Interviewer: What is the target?

Designer: A STAS domain-containing protein from Sporomusaceae, possibly just one domain of it. The binder is a nanobody.

Interviewer: The target sequence is MSILVKSDFEQVHINIGGDVCQEHIEFLKNKMLDHLQYGYRRIVLNLNAVGSCHAHALAMLSYVQYRMLTCDGELIIEDEQGIMEELVQA

The starting nanobody is QVQLVESVGGLVQPGDSLRLSCAASGPHFATYSMAWFRQVPGKEREFVSHIIFVVNTQYADSVEGRFTISRDSAKRTVYLQMNTLAPEDTAAYYCAAARRLFSLRNRLDLVDSWGQGTLVTVSS

A model of the two together, with the target as the first chain:
Amino acid sequence: MSILVKSDFEQVHINIGGDVCQEHIEFLKNKMLDHLQYGYRRIVLNLNAVGSCHAHALAMLSYVQYRMLTCDGELIIEDEQGIMEELVQA
Amino acid sequence: QVQLVESVGGLVQPGDSLRLSCAASGPHFATYSMAWFRQVPGKEREFVSHIIFVVNTQYADSVEGRFTISRDSAKRTVYLQMNTLAPEDTAAYYCAAARRLFSLRNRLDLVDSWGQGTLVTVSS
């Protein structure tokens, strides 16, 4: 798994590449929550370069989205290949 | 671009239940926020309920406890189960979708796609 983070005023872009395995889930969760705690209110998660993604990512992203909701934040998931669609249909 | 098609509504009696469905076609359904709004003629379109991402739900105060939003990702469908219907629930009901995963309660301007609307009439 590769990760590239770019930020500007109150927005962070997180670009993920490769395979998101079960052992990566806690790290990704904490990375996003740390940016929220720092004060960012918009997170753009780009999954366009992800080859495969562990099913626990659905629960993790739902939790992060819940946490962002409590801070009036927004999550945008960019997923042109439909990785999330594959997970919900599996 | 997600396209949304609501089920046929209906004419019901006070106290009845009705279930609306909204079929979504197009890419990226799993990463959309899905919602129901309603509109009485002469009034602004108002928030009813949404399901953000997979499981996070919110409801307007006027429907909480009576209405339930759910989704079936395999069928690419969102449902609104409406119980204990009252004449005040008479409206055109609209399915809505947005790419941004946040509350649509006060943000109609961020809806990306609307369904055509379906009429629900609760007799007085």

Where is the site?

Designer: It spans a target helix carrying Ser62 and Gln65, a strand from Glu74 to Glu78, and another helix carrying Met84 and Glu85. Numbering is sequential along each chain, without an antibody scheme. All structures and outcomes here come from computer prediction, not measurement.

Interviewer: The first trial combines L101F, F102R and N106G in CDR3. What happens?

Designer: Predicted binding is reduced. In the starting binder, Leu101 lies against the target's Gln65, Leu75 and Ile77, Phe102 touches Glu74, and Asn106 has no lasting contact. The variant cannot be placed reliably, and no single mutation can be blamed.

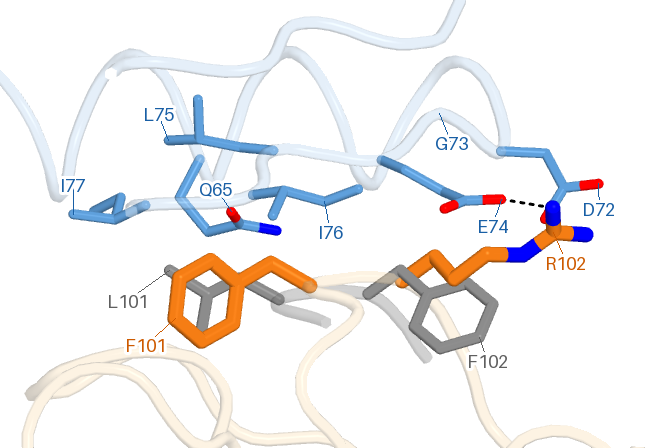
L101F and F102R near target Gln65, Glu74, Leu75 and Ile77, with old side chains gray, new ones orange and target residues blue. The close-ups each come from a single predicted structure, whose polar contacts are dashed; the text goes by what most predictions agree on, which may be fewer bonds.

Interviewer: What about V55T, L101F and S103D?

Designer: That scores below the parent sequence, with an uncertain pose. The binder's Val55 makes no consistent contact and Ser103 only grazes target Leu69, so suspicion falls on the shared L101F.

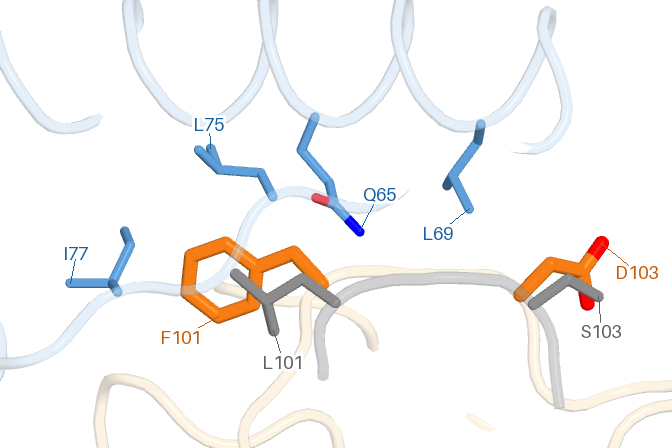
L101F and S103D with target Gln65, Leu69, Leu75 and Ile77.

Interviewer: And F29R, A30N and T31L, in CDR1?

Designer: A predicted loss. The backbones of binder Phe29 and Ala30 hydrogen-bond to target Glu85, while Ala30 and Thr31 nestle against Met84. No dependable pose remains; larger side chains may crowd this close approach.

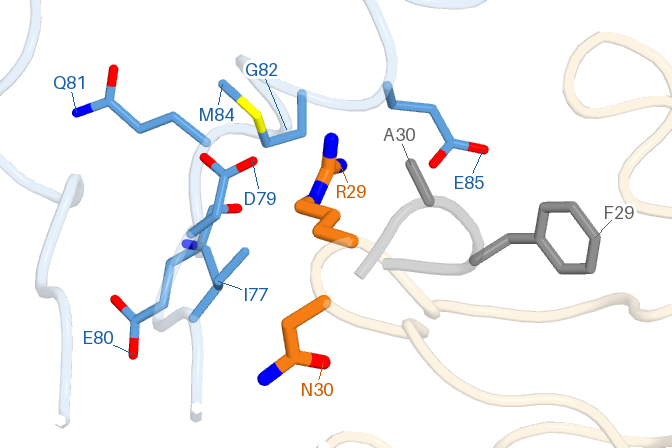
A30N and F29R, overlaid on the parent pose near target Met84 and Glu85.

Interviewer: How do V55T, S103D and L108P fare?

Designer: Predicted binding is improved, and all three enter the parent sequence. The binder's Asp103 now rests against target Leu69, Thr55 brushes Ser62, and Phe53 adds contact with Gln65. Pro108, like the leucine before it, makes no regular contact. The credit cannot be divided.

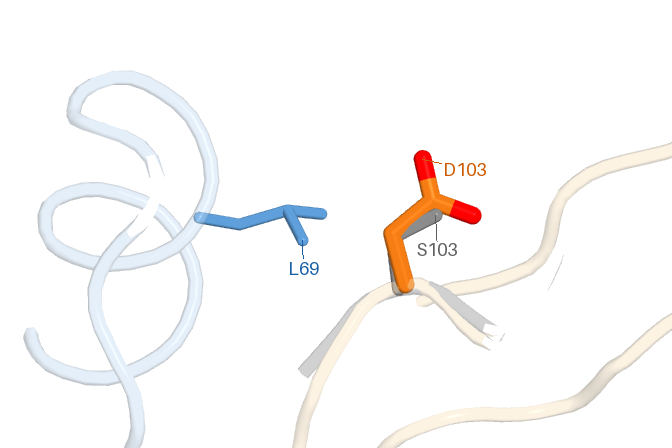
S103D beside target Leu69.

Interviewer: What do I52V and F53H do in CDR2?

Designer: They score far below the new parent sequence, leaving no credible pose. The binder's Ile52 touches target Gln65 and Leu69, and Phe53 sits among Leu61, Ser62, Gln65 and Ile77. Both mutations remove hydrophobic surface, which this patch probably needs.

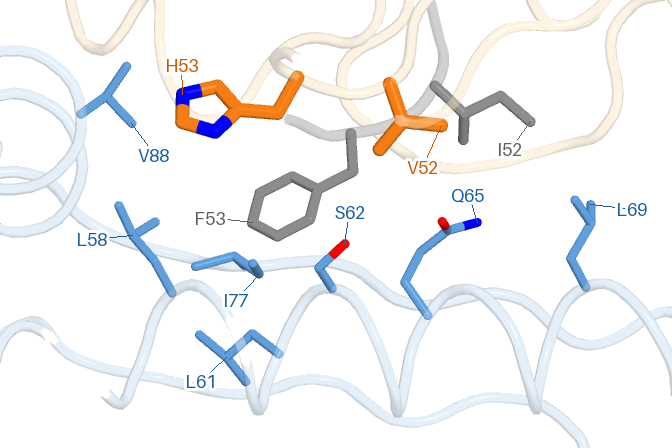
F53H and I52V, overlaid on the parent pose near target Leu61, Gln65, Leu69 and Ile77.

Interviewer: Next come A30V, N56W and R99I.

Designer: The set is predicted to be very damaging, and the pose becomes unreliable. The binder's Asn56 hydrogen-bonds to target Gln65 and the Ser62 backbone, and Arg99 to the Ile77 backbone. Hydrophobic replacements are ill-suited to those roles, and valine at 30 may crowd Met84, Glu85 and Val88.

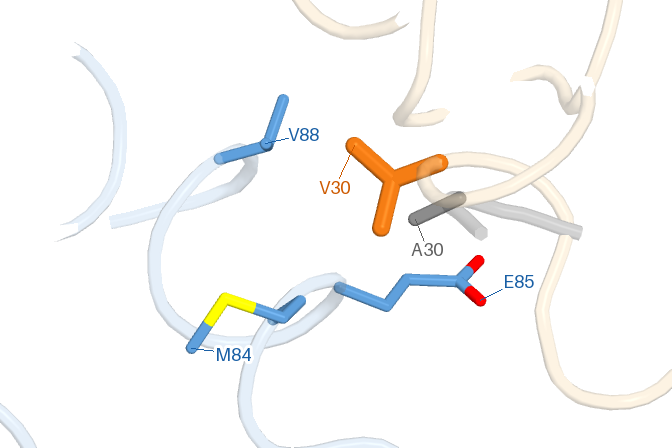
A30V with target Met84, Glu85 and Val88.

Interviewer: And I52L, R100D and F102L?

Designer: A large predicted loss, with no settled pose. The binder's Arg100 forms a salt bridge with target Glu74, despite the like charge of Arg42 nearby, and aspartate could repel that glutamate. But the leucines may also disturb Ile52's contact with the helix and Phe102's with Asp72, Gly73 and Glu74.

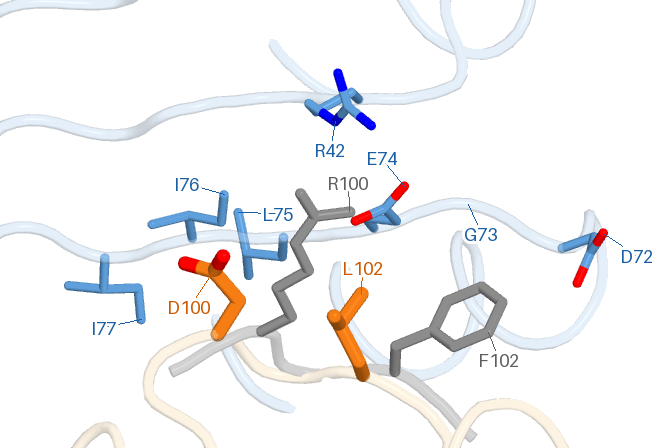
R100D and F102L, overlaid on the parent pose near target Arg42, Asp72 and Glu74.

Interviewer: What does L101F do alone?

Designer: By the model, that variant is far less likely to bind. The binder's Leu101 fits between target Gln65, Leu75 and Ile77, its backbone hydrogen-bonding to that of Leu75. The ring leaves the pose undetermined, perhaps because it is too bulky. This could account for the first two trials.

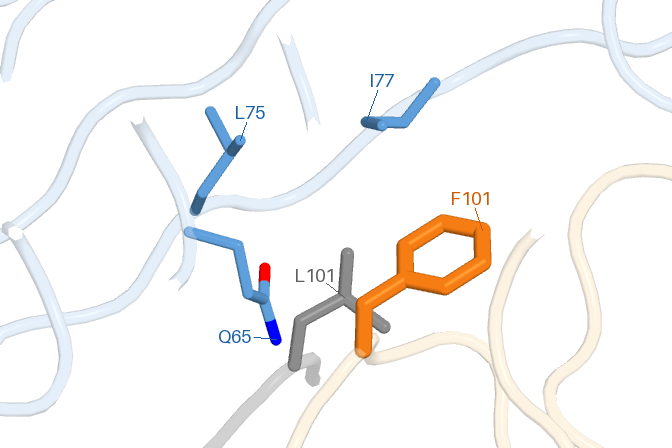
L101F among target Gln65, Leu75 and Ile77.

Interviewer: And F53H alone?

Designer: Predicted binding is sharply reduced, and no trustworthy pose emerges. Histidine keeps a ring but is smaller and more polar, presumably a poor match for target Leu61 and Ile77.

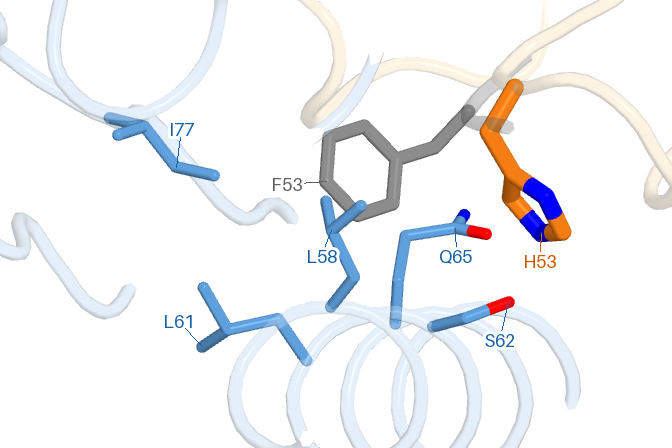
F53H, overlaid on the parent pose near target Leu61, Ser62, Gln65 and Ile77.

Interviewer: Suppose L101F comes with D103S?

Designer: The pair scores far below the parent sequence, again without a clear pose. Restoring serine where binder Asp103 meets target Leu69 does not rescue L101F.

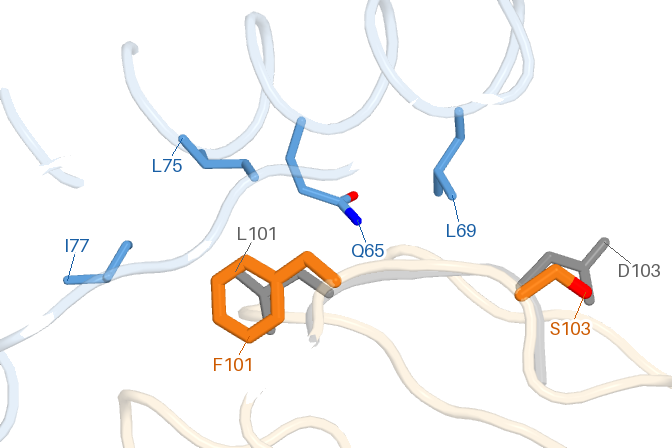
L101F and D103S with target Gln65, Leu69, Leu75 and Ile77.

Interviewer: What about F102R alone?

Designer: It is predicted to be advantageous, and joins the parent sequence. The binder's Phe102 lay over target Asp72, Gly73 and Glu74; arginine forms a salt bridge with Glu74 and touches Ile76. Positive charge plausibly suits this acidic edge, a benefit hidden in the first trial. Elsewhere, binder Phe53 reaches Met84, while His28 loses its hold on Asp79 and Glu80.

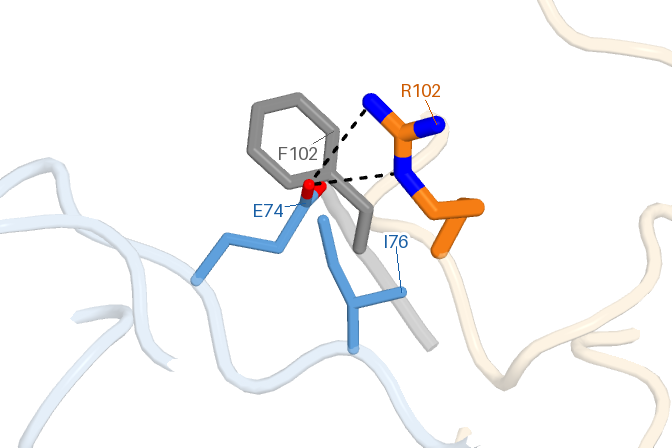
F102R with target Glu74 and Ile76, the old binder overlaid on the new pose.

Interviewer: How does L101K fare?

Designer: It brings a steep predicted loss and an unresolved pose. The binder's Leu101 now touches target Ile77 and hydrogen-bonds through its backbone to Gln65. Lysine would probably bury a charge in a hydrophobic spot.

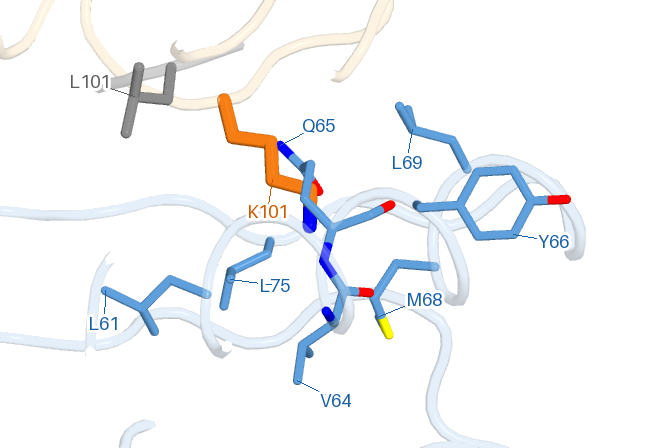
L101K, overlaid on the parent pose near target Leu61, Gln65 and Leu75.

Interviewer: And N56M with R102K?

Designer: Predicted binding is greatly reduced, with no convincing pose. Methionine cannot reproduce binder Asn56's hydrogen bonds to target Ser62. Lysine keeps Arg102's charge but may meet Glu74 differently; the effects are not separable.

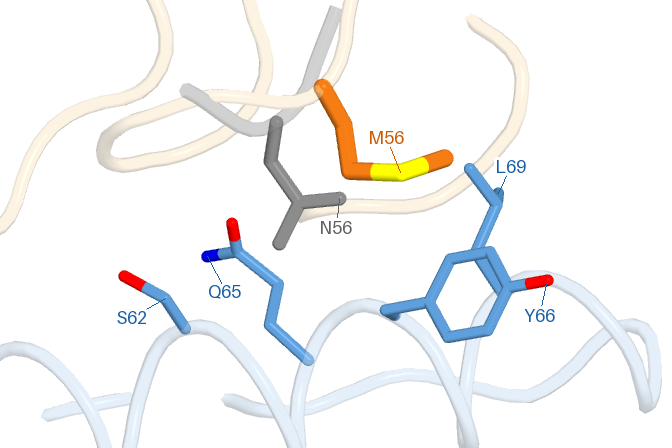
N56M near target Ser62, Gln65 and Tyr66.

Interviewer: What happens with N56G?

Designer: It scores far below the parent sequence. Glycine loses the hydrogen bonds to target Ser62 and the contact with Tyr66. The binder shifts, its His28 returning to Asp79 and Phe53 leaving Met84. That suggests the asparagine helps position it.

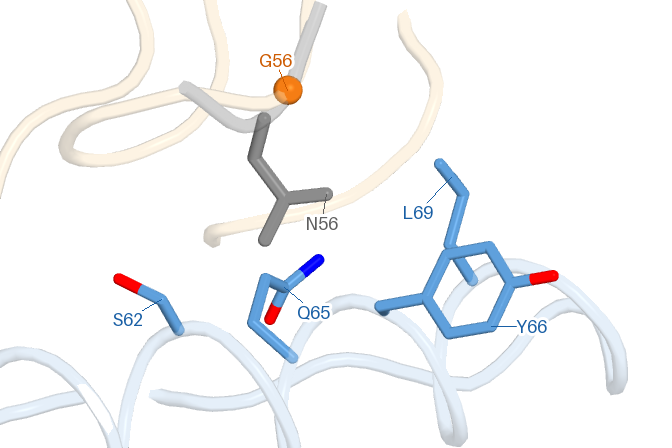
N56G near target Ser62, Gln65 and Tyr66.

Interviewer: And F53N, R100T and L101V?

Designer: They are predicted to be severely damaging, and the placement is doubtful. The binder's Phe53 and Leu101 both shrink beside target Ile77, and threonine cannot keep Arg100's salt bridge, now with Glu78. Any of these could be responsible.

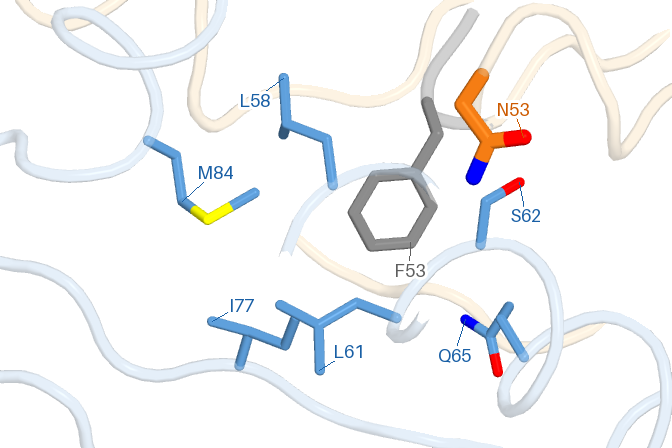
F53N, overlaid on the parent pose near target Leu61, Ile77 and Met84.

Interviewer: What about V54E and A98S?

Designer: A large predicted gain, so both are kept. Neither binder position consistently touches the target before or after. The binder's His28 regains target Asp79 and Glu80, and Thr31 regains Ile77, but contacts don't explain so large a gain. An indirect effect on loop shape is possible.

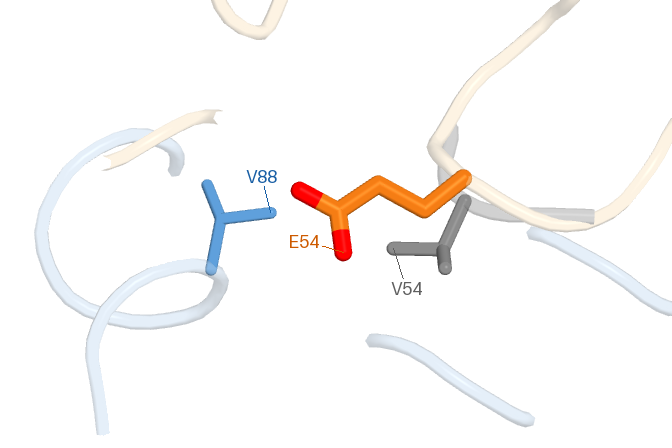
V54E with target Val88.

Interviewer: Which design is best overall?

Designer: That one, carrying V54E, V55T, A98S, F102R, S103D and L108P. It scores far above the start, with a confidently predicted interface. Its sequence is QVQLVESVGGLVQPGDSLRLSCAASGPHFATYSMAWFRQVPGKEREFVSHIIFETNTQYADSVEGRFTISRDSAKRTVYLQMNTLAPEDTAAYYCAASRRLRDLRNRPDLVDSWGQGTLVTVSS

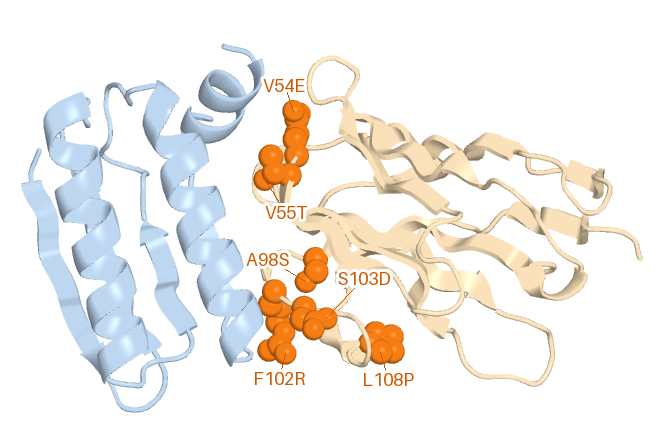
The final complex, with the target pale blue, the binder pale orange and side chains differing from the start as orange spheres.

Interviewer: So what does this target want from a binder?

Designer: The predictions favor a hydrophobic center with polar edges. The binder's Phe53 covers target Leu58, Leu61, Ile77 and Met84, Leu101 fits against Leu75 and Ile77, and Asn56 hydrogen-bonds to Ser62 and Gln65. Arginines at binder positions 99, 100 and 102 meet the target's Glu78, Glu74 and Asp72, though only 102 is changed in isolation. Small residues at 30 and 31 appear to suit the approach to Met84 and Glu85, and Glu54 with Ser98 is favored as a pair. The predictions argue against a polar ring at 53, bulk or charge at 101, and losing the hydrogen-bonding side chain at 56.